Mutating a nanobody against a YcaO domain-containing protein

The starting design is a 122-residue nanobody that sits with its CDR1 and CDR3 loops against the strands and adjoining loops of a YcaO domain-containing protein from Amycolatopsis.

Target sequence: MYMTTVALAATEGAPQRRLDSNLVVDLLWALAAPELGIQHLRVVTGPGRIRLVVFSVAADARSGALAGKSLCENAIRSAPQLRGWYVEPGAADRPVARSD

Starting design: QVQLQESGGGLVQAGGSLRLSCAASGTFFSIFVLGWYRQAPGKERELVASITSGGRTNYADSVKGRFTISRDNAKNTVYLQMNSLKPEDTAVYYCAVSVFEDSPDPDEWLYWGQGTQVTVSS

The two are predicted to dock like this:
Amino acid sequence: MYMTTVALAATEGAPQRRLDSNLVVDLLWALAAPELGIQHLRVVTGPGRIRLVVFSVAADARSGALAGKSLCENAIRSAPQLRGWYVEPGAADRPVARSD
Amino acid sequence: QVQLQESGGGLVQAGGSLRLSCAASGTFFSIFVLGWYRQAPGKERELVASITSGGRTNYADSVKGRFTISRDNAKNTVYLQMNSLKPEDTAVYYCAVSVFEDSPDPDEWLYWGQGTQVTVSS
Repeated sequence: MYMTTVALAATEGAPQRRLDSNLVVDLLWALAAPELGIQHLRVVTGPGRIRLVVFSVAADARSGALAGKSLCENAIRSAPQLRGWYVEPGAADRPVARSD
Repeated sequence: QVQLQESGGGLVQAGGSLRLSCAASGTFFSIFVLGWYRQAPGKERELVASITSGGRTNYADSVKGRFTISRDNAKNTVYLQMNSLKPEDTAVYYCAVSVFEDSPDPDEWLYWGQGTQVTVSS
């Protein structure tokens, strides 16, 4: 099992709202295809910020990191609640931790 | 899932010292940002100290020079050494973790311990 992190931010021109973390969790689970191997999500929110921890079963660390990023990019495209948000590039490149 | 367990709290006289410990479950410890919060009765939780995965530390002004945060990644443990304790340090102390930069906003921390009581008598 891999643990990866993704950070989302509201764009400079969008309202810097704190979204409800339960709303974000429910939205992400609705979009999580089984093929991504996502087992658990942990979401915390702040003004114009969403921090996500993704626990996934994947073939390797790269696939684990891509699962979380792909989920968040799909959510930004698909969900009106995330209009004006983006995936922060630095946070998406953080090291993937492995658990047995 | 991460579980956090604090220990080392108790009653101490003013001017004394305590060392708090927080043991974390799992294999992800080395990537965590770790923090200690405290909450006195009738007050909001405040960030006391934090330490990043790279070892950079931050302290609340009220504890600078008296408290030291440290981490031992081999033992999955974060510590708070509290020296020169004052009655105003009396609070429940909470261990917390994040995987991002530290933040004073408690809602941005991912996992929390149950807390340990520190009581400083005059």

Every structure and binding outcome here comes from computation rather than experiment. Residues are numbered sequentially along each chain, not by an antibody scheme.

In CDR1, Phe28, Ile31 and Phe32 gather around target Met3. In CDR3, Val99 and Phe100 rest on target Thr5, and Leu110 lies against target Arg42 and Val53. Binder Asp105 and Asp107 form salt bridges with target Arg18, as binder Glu108 does with target Arg49 and Arg51. This is the first working design, and any variant that outranks the working design replaces it.

Variant 1. What do Phe100Tyr and Leu110Ile do together? Result: The variant ranks lower and is dropped. Binder Phe100 lay against target Thr5 and Arg51, and binder Leu110 against target Arg42 and Val53. The variant cannot be placed reliably, so neither the added hydroxyl nor the altered branching can be singled out.

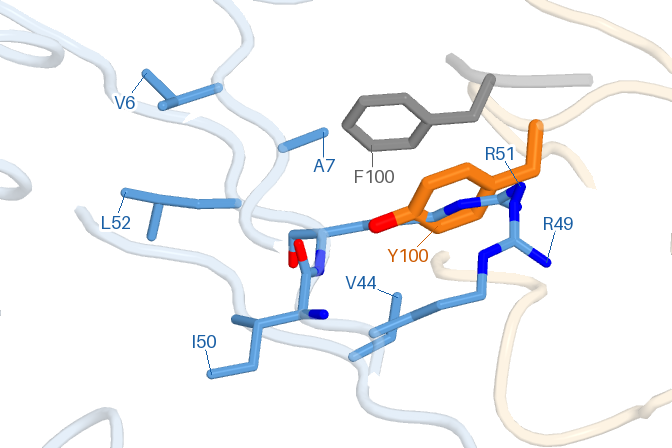
Phe100Tyr is overlaid on the earlier pose near target Arg49 and Arg51, with the old side chain gray, the new one orange and target residues blue. Throughout, dashed lines are the polar contacts of just the one model drawn; the text counts only contacts that most of the models share.

Variant 2. How does Phe32Tyr fare with Phe100Ala? Result: The pair is expected to hurt and is not kept. The binder's Phe32 ring touched target Met3, and alanine removes the ring that met target Thr5 and Arg51. Lost packing is a possible cause, but there is no dependable pose to confirm it.

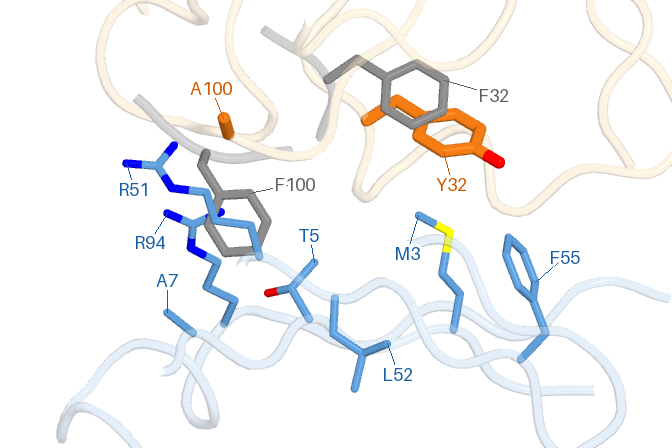
Phe32Tyr and Phe100Ala are shown with target Met3, Thr5, Arg51 and Phe55.

Variant 3. What follows from Phe100Asp and Pro104Gly? Result: This variant comes out far ahead in the prediction and becomes the working design. Binder Asp100 gives up target Thr5 but stays against Arg51, now with a salt bridge. Charge pairing plausibly outweighs the nearby like charge of target Glu88. Binder position 104 has no steady contact before or after, though glycine may loosen the loop, so the credit cannot be divided. The pose also shifts: binder Phe32 reaches target Thr5 and binder Val99 reaches target Arg51, while binder Phe28 leaves target Arg98 and Ser99, and binder Ile31 leaves target Met3.

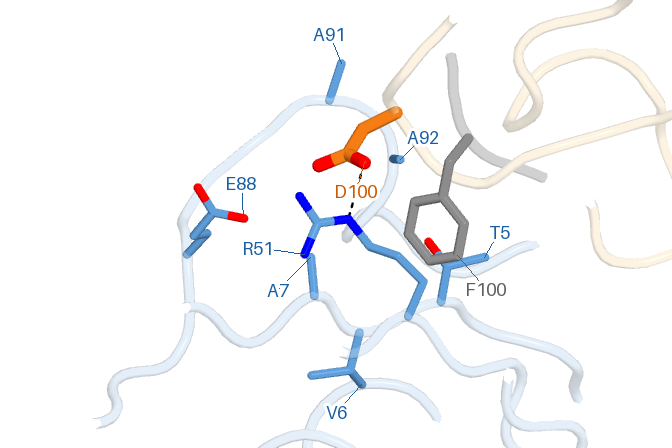
Phe100Asp is shown with target Thr5, Arg51 and Glu88.

Variant 4. What is the effect of Phe32Arg with Leu110Tyr? Result: It is predicted to be strongly deleterious, and the working design stands. Binder Phe32 covered target Met3, Thr5 and Val53, while binder Leu110 fitted against target Arg42, Val44 and Val53. A charge on the first patch or a larger ring on the second may spoil the fit, although the new contacts are uncertain.

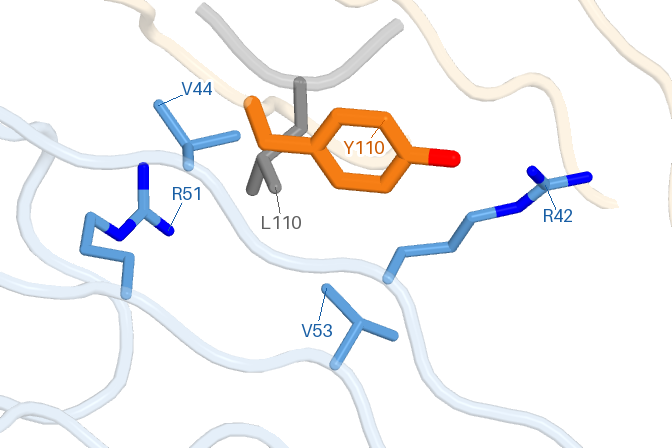
Leu110Tyr is shown with target Arg42, Val44 and Val53.

Variant 5. How does Glu101Asp fare alone? Result: It ranks higher and is carried forward. Binder Glu101 formed a salt bridge with target Arg51, whereas Asp101 has no lasting contact. However, binder Asp100 gains a bridge to target Arg49, and binder Ile31 picks up target Met3 and Ala97. The benefit seems indirect, with the shorter side chain perhaps letting its neighbour settle between the arginines.

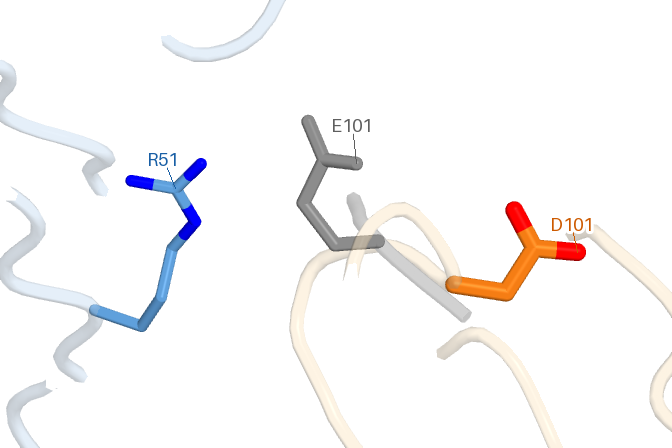
Glu101Asp is shown with target Arg51.

Variant 6. What does Asp100Glu do? Result: The variant underperforms badly in silico and is set aside. Binder Asp100 bridged target Arg49 and Arg51, and with glutamate no trustworthy pose emerges. The charge is unchanged, which suggests that the extra methylene puts the carboxylate out of position.

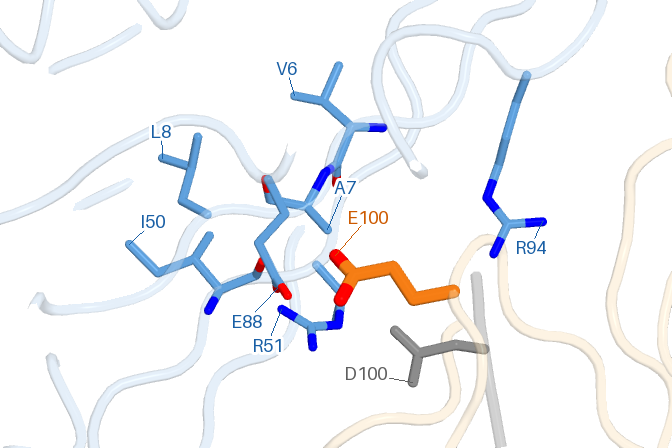
Asp100Glu is overlaid on the earlier pose near target Arg51, Glu88 and Arg94.

Variant 7. Where does Ser103Ala rank? Result: It ranks far lower, so serine stays. Binder Ser103 only grazed target Arg49, and alanine makes no steady contact. Elsewhere, binder Ile31 and Phe32 lose target Thr5, and Ile31 also loses target Ala97. In exchange, binder Val99 meets target Val53, and binder Asp100 and Asp102 lean on target Arg49. These trades do not clearly explain so large a drop.

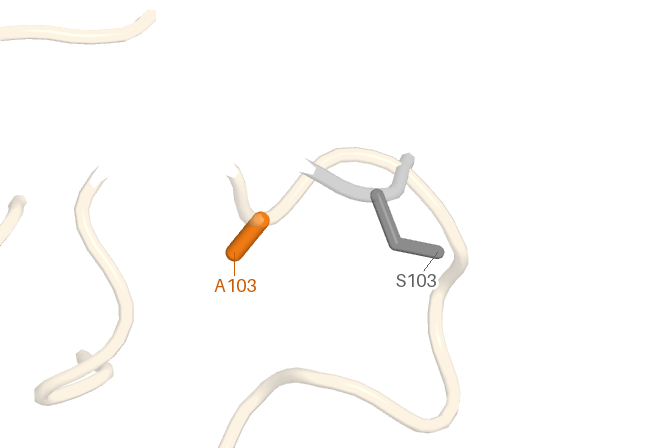
Ser103Ala is shown with the old binder laid onto the new pose and no target residue close enough to draw.

Variant 8. What about Ser103Gln? Result: Glutamine comes out far behind in the prediction and is dropped. Where serine brushed target Arg49, this variant yields no reliable placement. With both a smaller nonpolar and a larger polar residue disfavored, the short hydroxyl side chain may help shape CDR3.

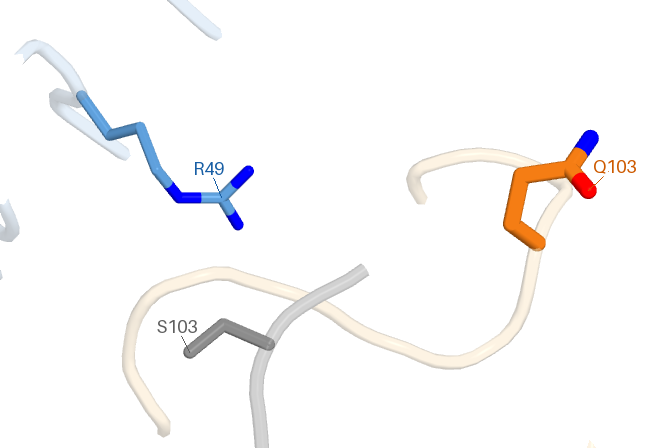
Ser103Gln is overlaid on the earlier pose near target Arg49.

Variant 9. How do Ile31Trp and Glu108Leu perform? Result: They are expected to hurt considerably, and neither is kept. Binder Trp31 retains target Met3, Pro95 and Ala97 but trades Thr5 for Val96. Binder Leu108 still touches target Thr45, Gly46 and Arg49, yet cannot form glutamate's salt bridge to Arg49. Binder Asp100 loses its bridge to that arginine too, and binder Phe32 leaves target Thr5. The lost charge pairing may outweigh new contacts of binder Phe28 with target Phe55 and binder Asp107 with target Arg18, though neither mutation is tested alone.

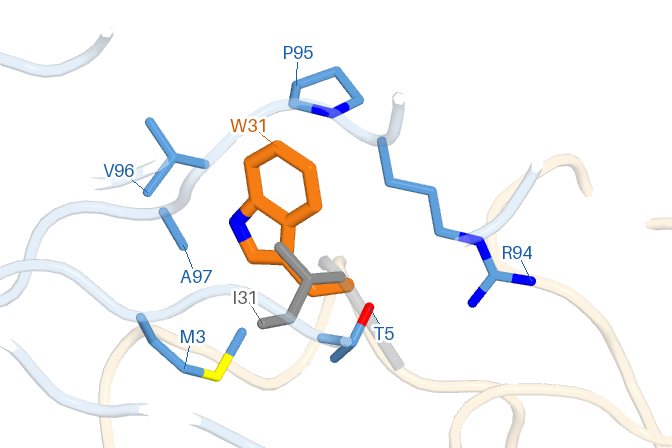
Ile31Trp is shown with target Met3, Thr5, Pro95, Val96 and Ala97.

Variant 10. What happens with Phe28Ile and Leu110Val? Result: The variant ranks far below the working design, which is retained. Binder Phe28 rested on target Ala97 and Arg98, and binder Leu110 spanned target Arg42, Val44 and Val53. The smaller, beta-branched replacements may not reach these surfaces, but the pose is too uncertain to tell.

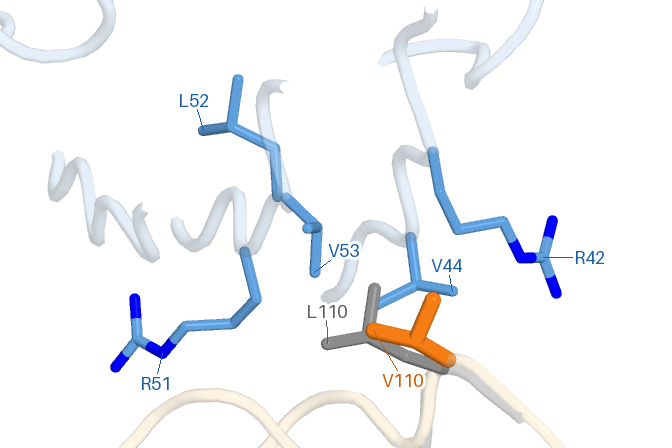
Leu110Val is overlaid on the earlier pose near target Arg42, Val44 and Val53.

Variant 11. How does Asp100Glu fare alongside Asp107Tyr? Result: The combination is predicted to be strongly deleterious and is discarded. Binder Asp107 only skimmed target Arg18, Val44 and Thr45, whereas binder Asp100 paired with target Arg49 and Arg51. No convincing pose is found. Asp100Glu alone already ranks far lower, so this says little about tyrosine.

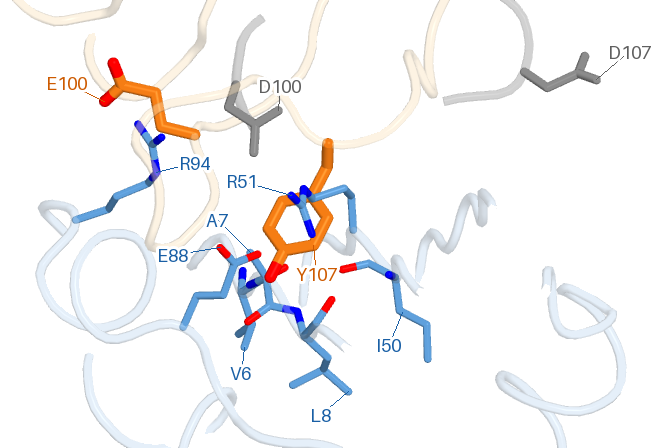
Asp100Glu and Asp107Tyr are overlaid on the earlier pose, with target Arg51, Glu88 and Arg94 drawn.

Variant 12. What do Asp107Gln and Tyr111Trp do? Result: The variant outperforms the working design in silico and replaces it. Binder Gln107 turns a glancing contact with target Arg18 into packing and a hydrogen bond. Binder Tyr111 met only target Arg42, while tryptophan's larger ring also covers the hydrophobic Val53 and Phe55. Either gain, or both, may account for the improvement, which comes despite binder Ile31 losing target Thr5 and Ala97.

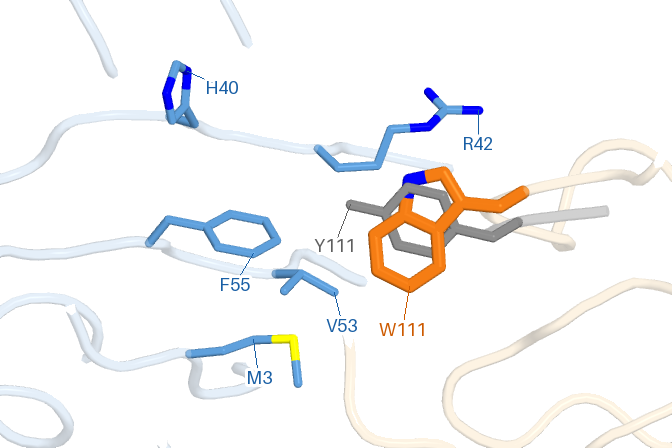
Tyr111Trp is shown with target Arg42, Val53 and Phe55.

Variant 13. What is the effect of Trp109Ser? Result: It comes out behind in the prediction, and tryptophan stays. Both residues only brush target Arg42 and Val44, but with serine, binder Leu110 loses its packing against Arg42. The tryptophan may therefore support its neighbour.

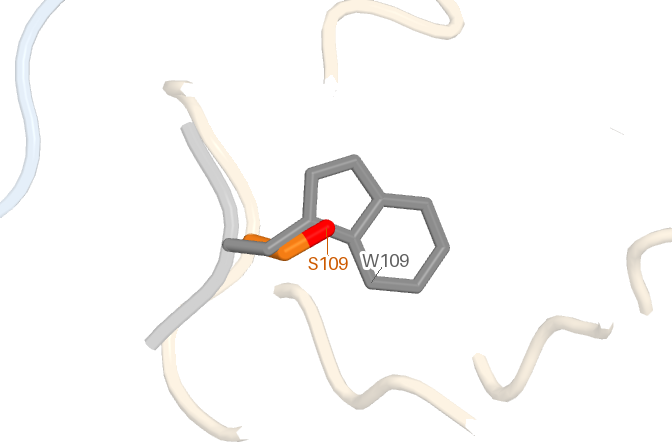
Trp109Ser is shown with no target residue close enough to draw.

Variant 14. Where does Val33Thr with Trp111Tyr rank? Result: The pair ranks far lower and is dropped. Binder position 33 has no steady contact in either form. Binder Tyr111 keeps target Arg42 but loses Val53 and Phe55, a plausible cost in hydrophobic packing. Binder Asp100 also loses its bridge to target Arg49 and its packing against Arg51, and binder Glu108 its packing against target Arg49.

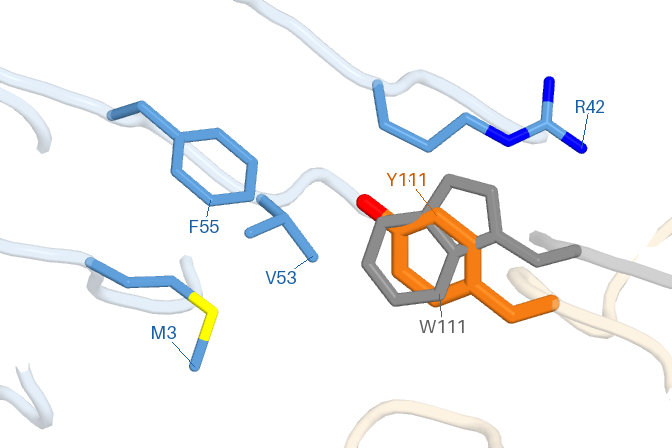
Trp111Tyr is shown with target Met3, Arg42, Val53 and Phe55.

Variant 15. What if Trp111Tyr comes with Asp101Glu instead? Result: This variant underperforms by a wide margin in silico and is not kept. Tyrosine again holds only target Arg42, and binder position 101 goes from no steady contact to grazing target Arg49. Binder Gln1 gains packing and a hydrogen bond with target His40, but binder Asp100 nears the like-charged target Glu88, and binder Glu108 loses packing with target Thr45 and Arg49. The recurring loss points toward Trp111, without isolating it.

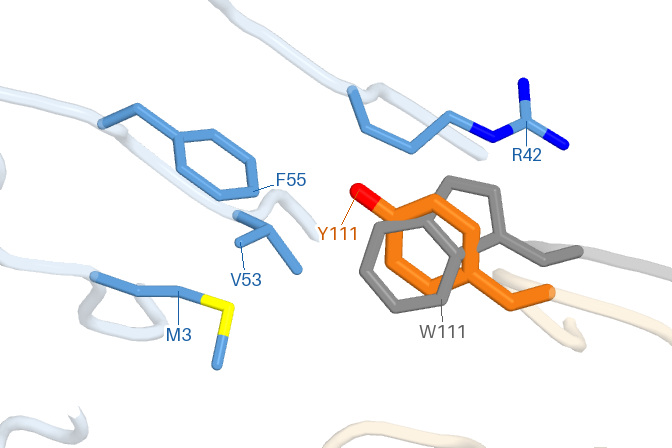
Trp111Tyr appears beside target Arg42, Val53 and Phe55.

Variant 16. How do Phe28Gly and Phe32Met fare? Result: They are expected to hurt greatly, leaving the working design unchanged. Binder Phe28 touched target Ala97 and Arg98, and binder Phe32 touched target Met3, Thr5 and Val53. Removing both rings probably weakens the modelled packing of CDR1, though the variant cannot be positioned with confidence.

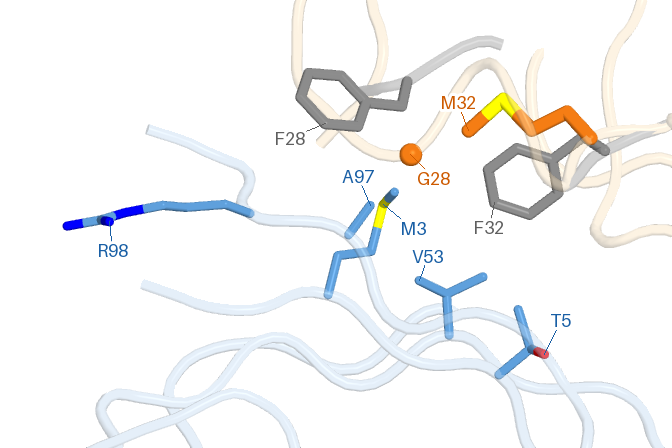
Phe28Gly and Phe32Met are overlaid on the earlier pose near target Met3, Thr5, Val53, Ala97 and Arg98.

The best design is variant 12, carrying Phe100Asp, Glu101Asp, Pro104Gly, Asp107Gln and Tyr111Trp. It ranks far higher than the start, and its interface is predicted with confidence.

Final design: QVQLQESGGGLVQAGGSLRLSCAASGTFFSIFVLGWYRQAPGKERELVASITSGGRTNYADSVKGRFTISRDNAKNTVYLQMNSLKPEDTAVYYCAVSVDDDSGDPQEWLWWGQGTQVTVSS

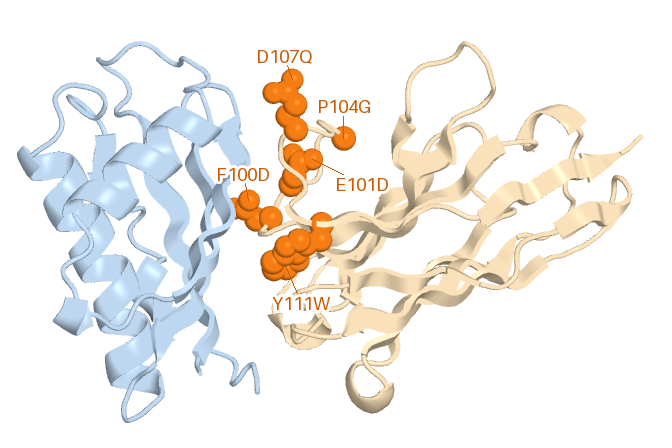
The final complex is shown with the target pale blue, the binder pale orange and the side chains that differ from the start as orange spheres.

The predictions favor a binder that meets this target's arginines with well-placed acidic and polar groups. Binder Asp100 pairs with target Arg49, Arg51 and Arg94, binder Glu108 with target Arg49, and binder Asp105 and Gln107 with target Arg18. They also favor hydrophobic cover of the strands: binder Phe32 over target Met3, Thr5 and Val53, binder Leu110 over target Arg42, Val44 and Val53, and binder Trp111 extending to target Phe55. Leu110 adds a backbone hydrogen bond to target Arg42, and binder Phe28 rests on the target loop at Ala97 and Arg98.

The predictions disfavor lengthening the binder's acid at 100 and replacing its Ser103 or Trp109, and they prefer aspartate to glutamate at 101, so residues with little direct contact still matter. On the weaker evidence of paired mutations, they also argue against removing the CDR1 rings, neutralizing Glu108, reshaping Leu110 or shrinking Trp111.